# Shaping a minibinder against bacterial lactoylglutathione lyase

The starting design is a 65-residue minibinder that lays two helices against a bacterial lactoylglutathione lyase. All structures and binding outcomes here are computed predictions, and none has been checked by experiment.

Target sequence: MKIEHIAIWVQNLEQMRAFYETYFGAISSAKYHNPTKNFQSYFLSFEQGARLELMHKPEVNNISQTVENQRLGIIHLAISVGSKEQVDKLTKKLQENEFQVVGEPRMTGDGYYESVILDPENNLIEITE

Starting binder: QYSPEIKINILMIKGTMEKIAEVAARIRAKGGSGAAAADRRRFRSLVARLRRLQKRLRQLLKEQQ

Folding the sequences together gives this model.
């Protein structure tokens, strides 16, 4: 068994697609559109591993989460970028483009080199080697 | 044609402007009460973010020349 994909609800489908394509090298599927349910989605593929599904419905427009208001459930997505140098480079590029860095690149207690950023809709992304 | 970084910056500007409008509407609905204090802080933060995005956009456009 393997995780084939993870899905997130998004408010701005095209912005979120562009973010993952631009900074994480994602390749998007054709847009899926179900007009009866007013549902749209993309599947984003990376070099390896699970796909990321971006889902949109107009009626799903609820609360932004914050670092201070955590809840039970899925917390973050971790994306391996291949090396410590790539972690540093990508984190700096994201910061220069006004994405929030909530954890500077560092060695974790369990031996991973990573940073933590927020995507355009405040989802936690761990950028790991 | 604009670079991918320029395209996403423009989308972020549009998204930030939409959030500013939403927060402004919440502040108006609360009638200037102390209950709007968090929303006023959010509003100021979003305006500051919009200014930084616009500055970054000008830098990106200059670099693409």
């Amino acid at each position: 068994m393997k995780i084939e994909h993870i899905a997130i609800w998004v408010q701005n489908l095209e912005q979120m697609r562009a973010f993952y394509e631009t900074y994480f090298g994602a390749i998007s599927s054709a847009k899926y559109h179900n007009p009866t349910k007013n549902f749209q989605s993309y599947f984003l593929s990376f070099e390896q591993g699970a796909r990321l599904e971006l889902m949109h419905k107009p009626e799903v427009n609820n609360i932004s989460q914050t670092v201070e208001n955590q809840r039970l459930g899925i917390i973050h997505l971790a994306i391996s970028v291949g090396s410590k140098e790539q972690v540093d480079k990508l984190t700096k590029k994201l910061q220069e483009n006004e994405f929030q860095v909530v954890g500077e690149p560092r060695m974790t207690g369990d031996g991973y080199y990573e940073s933590v950023i927020l995507d355009p809709e405040n989802n936690l992304i761990e950028i790991t080697e | 044609q604009y670079s991918p970084e320029i395209k996403i910056n423009i989308l972020m500007i549009k998204g930030t402007m939409e959030k500013i409008a939403e927060v402004a509407a919440r502040i108006r609905a609360k009638g200037g009460s102390g209950a709007a204090a968090a929303d006023r802080r959010r509003f100021r933060s979003l305006v500051a973010r919009l200014r930084r995005l616009q500055k970054r956009l000008r830098q990106l456009l200059k670099e693409q020349q």

On the binder's first helix, Ile8 rests on a largely hydrophobic patch formed by target Ala18, Phe19 and Tyr23. Nearby, Pro4, Leu11 and Met12 meet target Thr22, Gln15 and Phe99, respectively, and Glu5 hydrogen-bonds to target Asn97. The second helix brings Arg49, Arg52, Leu53 and Arg56 to the target's Glu96 to Glu98 stretch, where a helix gives way to a loop.

Each round makes a substitution in the incumbent, the best binder design so far.

## The rim and the hydrophobic patch

Binder Leu60, on the second helix, only grazes target Asn97. What does L60F do?

Predicted binding is reduced, and Leu60 stays. The variant cannot be placed on the target with confidence, so there are no contacts to explain the loss.

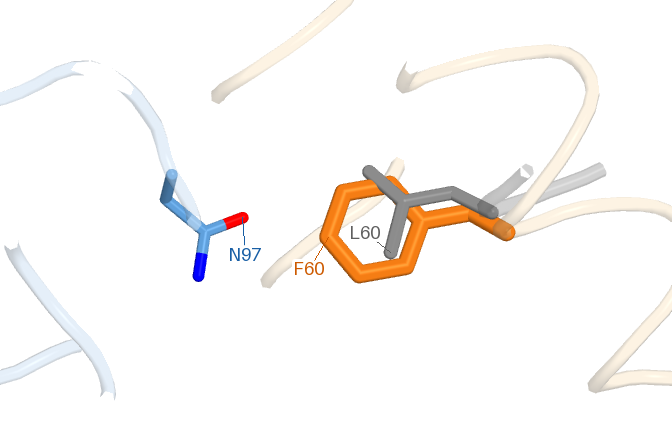
L60F beside target Asn97, with the old side chain in gray, the new one in orange and the target in blue. Only one of the repeated predictions is pictured each time, with dashes for its possible hydrogen bonds; some don't hold up in repeat predictions, and the text doesn't count them.

Binder Ile8 lies against target Ala18, Phe19 and Tyr23. How does the design fare with I8M?

Predicted affinity increases greatly, and this variant becomes the incumbent. Met8 keeps target Ala18 and Phe19, gives up Tyr23 and reaches Gln15 and Phe99. Its longer, unbranched side chain probably follows the shape of the patch better while remaining nonpolar.

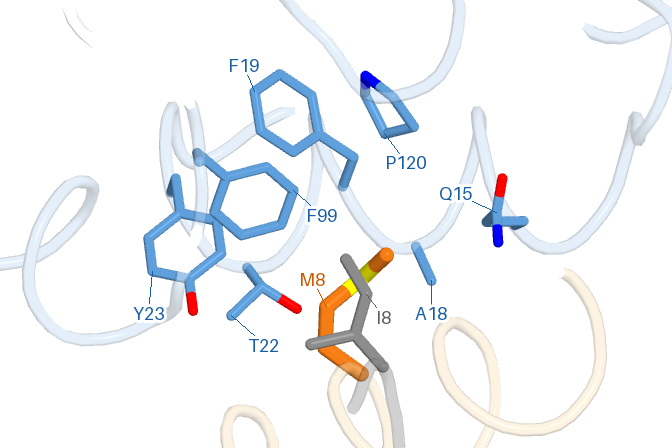
I8M among target residues including Gln15, Ala18, Phe19, Tyr23 and Phe99.

Binder Glu5 hydrogen-bonds to target Asn97. What follows when E5D shortens the side chain?

Predicted binding is essentially unchanged, so Glu5 is kept. Asp5 trades the hydrogen bond for a salt bridge with target Lys93, while binder Met8 shifts from target Gln15 to Tyr23. The gains and losses may simply cancel.

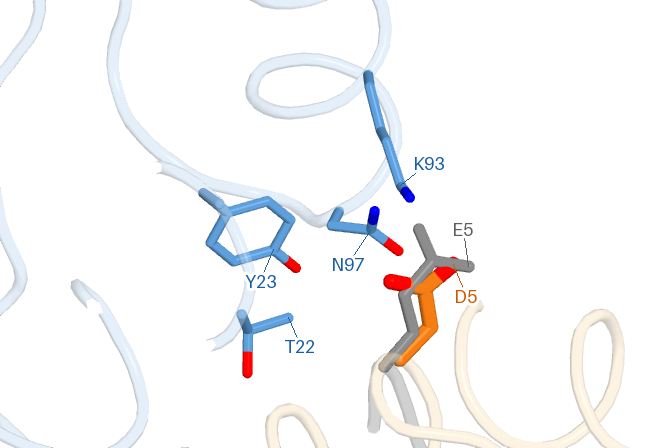
E5D with target Thr22, Tyr23, Lys93 and Asn97.

## The target's helix-to-loop junction and beyond

Binder Arg56 lies along target Glu96 and Asn97, hydrogen-bonding to Asn97 and to the backbone of Glu96. What is the effect of R56A?

Predicted affinity decreases sharply, and the substitution is dropped. No reliable bound arrangement emerges. Alanine has neither arginine's reach nor its side-chain hydrogen-bond donors, so the likely cause is the loss of an anchor for the second helix.

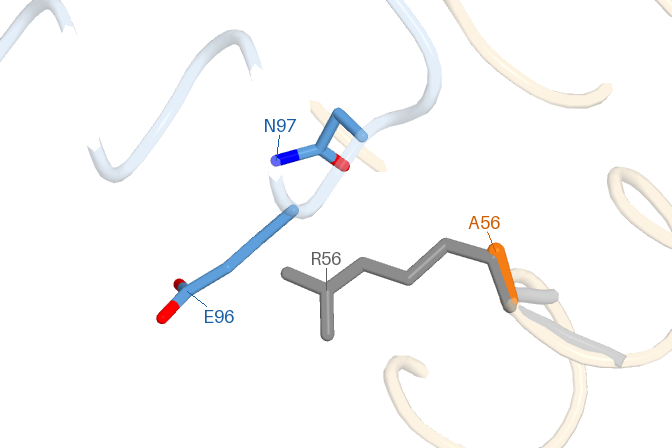
R56A next to target Glu96 and Asn97.

In the incumbent, Met12 touches target Gln15, Phe99 and Pro120. How does M12H compare?

It reduces predicted binding, so Met12 remains. His12 hydrogen-bonds to the backbone of target Asn97 and contacts Glu98 and Phe99, while binder Lys19 gains a hydrogen bond to the backbone of target Pro120. However, binder Met8 moves from target Gln15 and Phe99 to Thr22 and Tyr23, and binder Arg49 loses its bond to the target's Glu98 backbone. The new hydrogen bonds apparently fail to repay the disturbed fit.

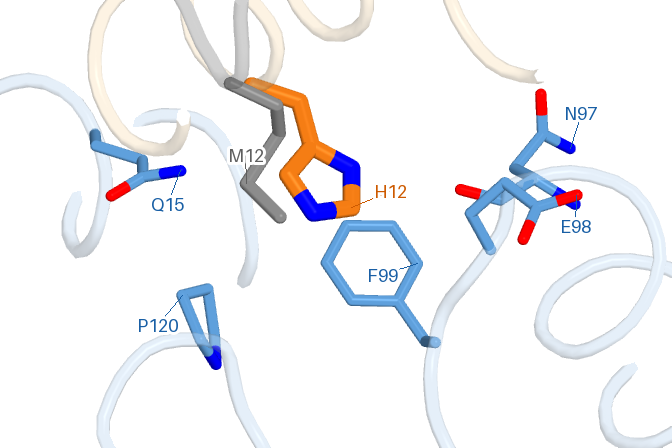
M12H with target Gln15, Asn97, Glu98, Phe99 and Pro120.

Ser33 sits in the binder's loop and has no lasting contact with the target. What comes of S33G?

Predicted binding stays about level, and the incumbent stands. Gly33 makes no steady contact either, and any added flexibility seems to matter little to the interface.

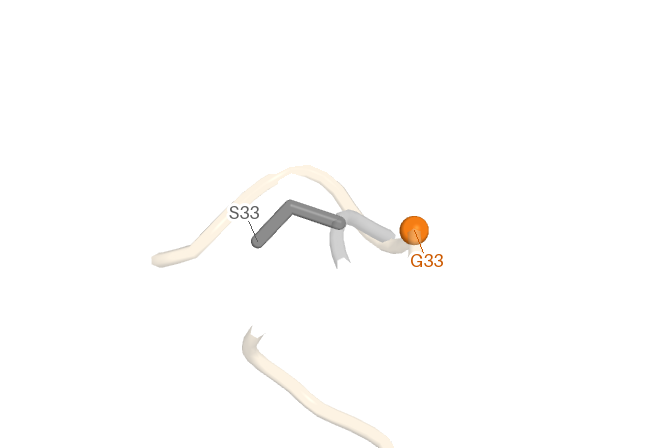
S33G, with no target residue near enough to be drawn.

Binder Arg49 hydrogen-bonds to the backbone of target Glu98. What happens with R49Y?

Predicted binding is improved, and Tyr49 joins Met8 in the new incumbent. Tyrosine preserves the backbone hydrogen bond and also rests against Glu98. Its broad, rigid ring plausibly supplies contact surface that the flexible arginine does not.

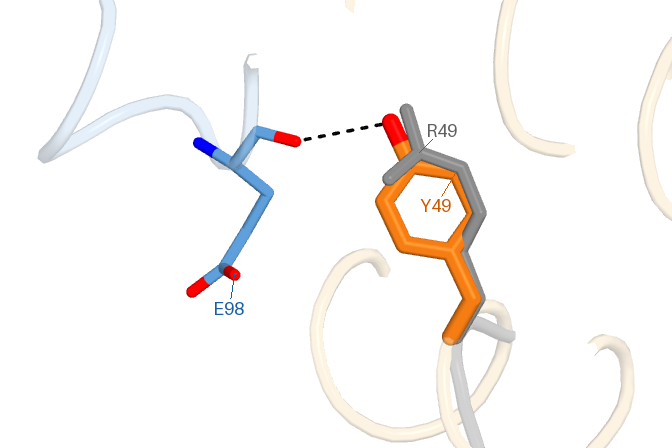
R49Y beside target Glu98.

## Along the binder's first helix

Binder Glu5 still hydrogen-bonds to target Asn97. How does the design respond to E5T, which removes the charge?

There is no appreciable change in predicted binding, and Glu5 stays. Thr5 merely brushes target Thr22, Tyr23, Lys93 and Asn97, suggesting that neither the hydrogen bond nor the negative charge is essential.

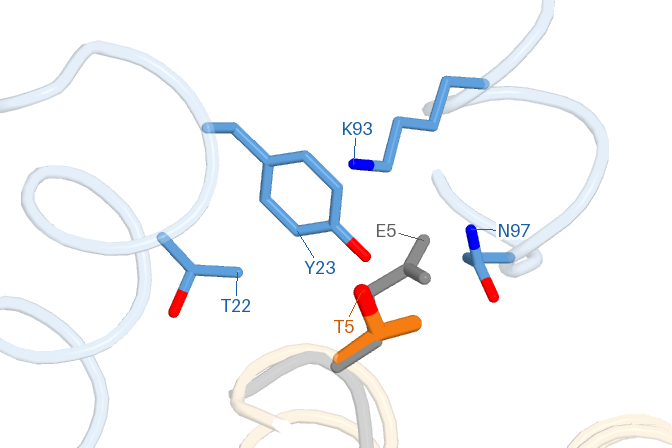
E5T with target Thr22, Tyr23, Lys93 and Asn97.

Binder Arg28, farther along the first helix, makes no consistent contact with the target. Does R28A alter predicted binding?

Predicted binding is effectively unchanged, and the substitution is not carried forward. Ala28 does not engage the target either. The same exchange is costly at position 56, so an arginine's value appears to depend on what it touches.

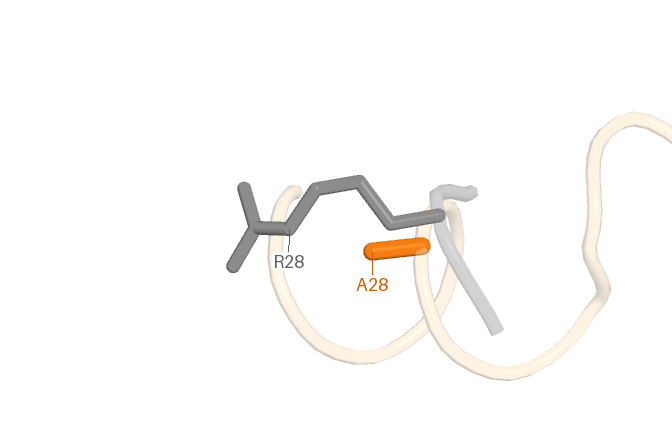
R28A, with no target residue within drawing range.

Binder Met8 nestles against target Gln15, Ala18, Phe19 and Phe99. What does M8Q, a polar replacement of similar length, bring?

It brings a large decrease in predicted affinity, so Met8 is retained. Gln8 still meets target Ala18 and Phe19 and adds a hydrogen bond to the Phe19 backbone, but loses Gln15 and Phe99. Burying an amide strips away its water, a cost that the new bond probably cannot cover.

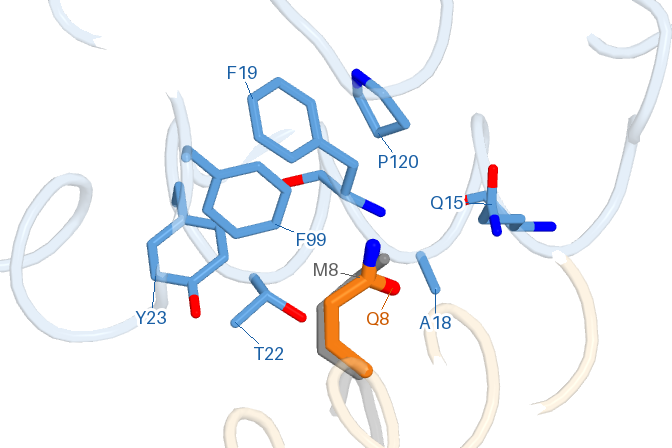
M8Q among target residues including Gln15, Ala18, Phe19 and Phe99.

Binder Met12 continues to touch target Gln15, Phe99 and Pro120. What does M12H do now that the binder carries Tyr49?

This time predicted binding is greatly reduced, and Met12 again stays. His12 contacts only target Phe99. Binder Glu5 gains packing against target Asn97, but the backbone of binder Leu11 loses a hydrogen bond to target Gln15. In both rounds histidine gives up Gln15 and Pro120, which suggests that its rigid, polar ring cannot span this surface as methionine does.

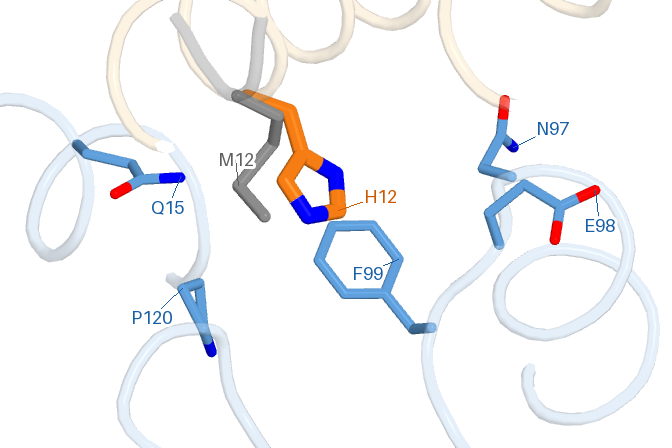
M12H shown with target Gln15, Asn97, Glu98, Phe99 and Pro120.

Binder Lys14 is close to Met12 in sequence but has no stable target contact. Where does K14A leave the design?

Predicted affinity holds roughly steady, and Lys14 is kept. Ala14 also lacks a steady partner, probably because residues two apart on a helix point in nearly opposite directions.

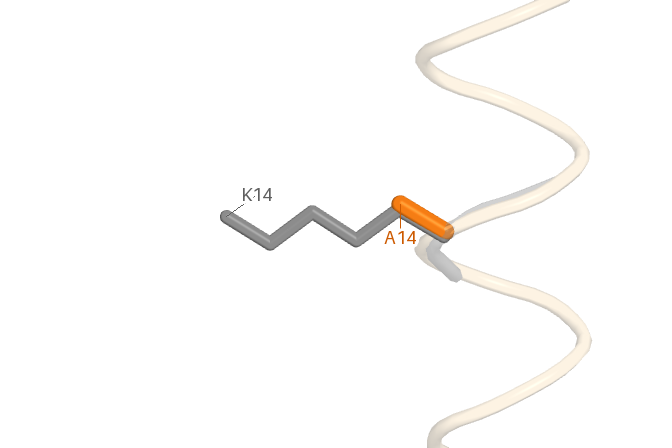
K14A, with no target residue close enough to appear.

## The polar edge and the neighboring patch

Binder Leu60 makes only glancing contact with target Asn97. What results from L60E?

Predicted affinity decreases, leaving the incumbent in place. Glu60 likewise only skims Asn97. Elsewhere, binder Glu5 loses its hydrogen bond to target Asn97 and leans on Tyr23, and binder Leu11 no longer rests against target Gln15. Local contacts do not explain why leucine outperforms both glutamate and phenylalanine, so its role may be indirect.

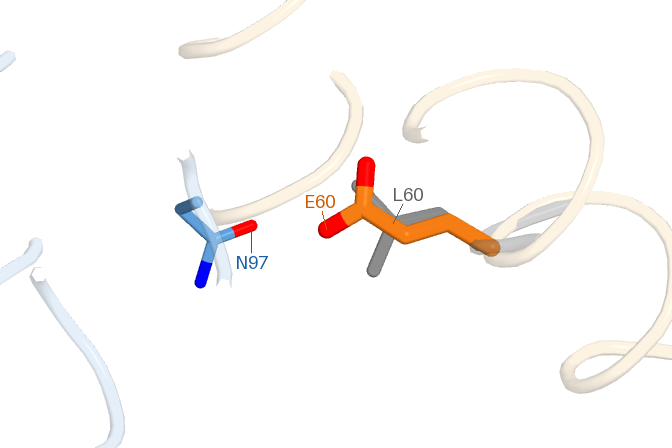
L60E beside target Asn97.

Binder Tyr49 lies against target Glu98 and hydrogen-bonds to its backbone. How does Y49K fare?

Predicted binding is reduced, and Tyr49 remains. Despite its opposite charge, Lys49 hardly reaches Glu98, and both the hydrogen bond and the close packing disappear. Taken together, arginine, tyrosine and lysine suggest that fit matters more here than positive charge.

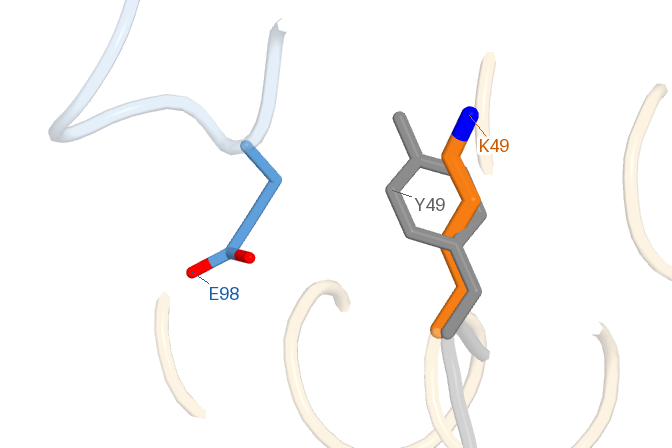
Y49K next to target Glu98.

Binder Met8 spans target Gln15, Ala18, Phe19 and Phe99. What is the consequence of M8E?

Predicted affinity decreases steeply, and the substitution is set aside. The variant has no dependable placement on the target. As with glutamine, the likely problem is a water-loving group on a mostly nonpolar surface, now with a full charge.

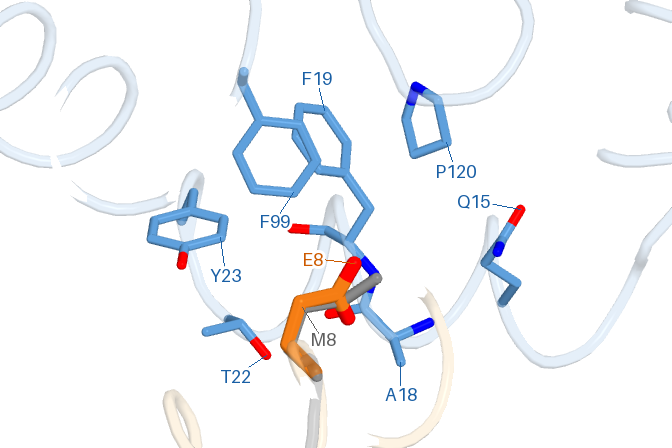
M8E laid onto the earlier design's pose, with target residues including Gln15, Ala18, Phe19 and Phe99.

Binder Glu5 forms its hydrogen bond with target Asn97. What happens when E5K reverses the charge?

Predicted binding is strongly reduced, so Glu5 stays. The modelled complex is too uncertain to yield contacts. Since aspartate and threonine are tolerated, one plausible reason is repulsion between the long, positive lysine and nearby target Lys93.

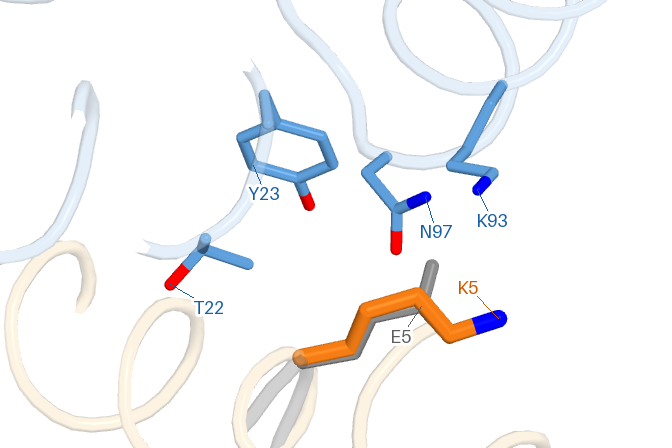
E5K with target Thr22, Tyr23, Lys93 and Asn97.

## The whole interface

The best design overall carries I8M and R49Y. Its predicted binding is greatly improved over the start, and its interface is modelled with confidence.

Final binder: QYSPEIKMNILMIKGTMEKIAEVAARIRAKGGSGAAAADRRRFRSLVAYLRRLQKRLRQLLKEQQ

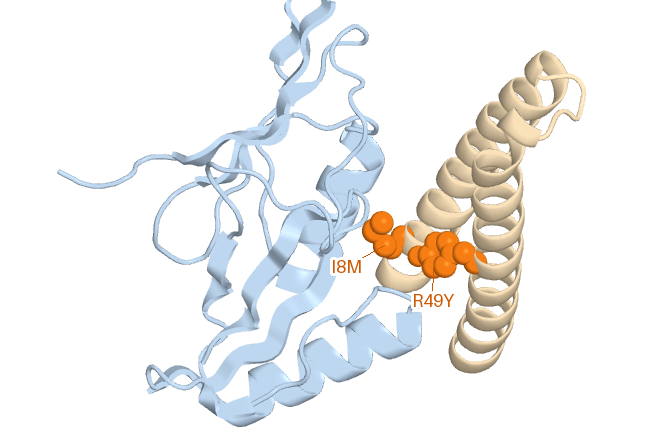
The final complex, with the target in pale blue, the binder in pale orange and the side chains from I8M and R49Y as orange spheres.

On the binder's first helix, the predictions favor flexible, nonpolar side chains at positions 8 and 12, with methionine the best of those tried. Met8 covers target Gln15, Ala18, Phe19 and Phe99, Met12 extends the contact to Pro120, and Leu11 lies alongside at Gln15.

On the second helix, they favor side chains that combine packing with hydrogen bonds to the target's backbone: Tyr49 at target Glu98, and Arg56 at target Glu96 and Asn97. Binder Arg52 forms a salt bridge with Glu98 and Leu53 rests against it, although neither is tested by substitution.

The predictions argue against glutamine or glutamate at binder position 8, histidine at 12, lysine at 5 or 49, alanine at 56, and phenylalanine or glutamate at 60. Position 5 accepts an acidic or small neutral residue, and the substitutions tried away from the interface, at 14, 28 and 33, leave predicted binding about the same.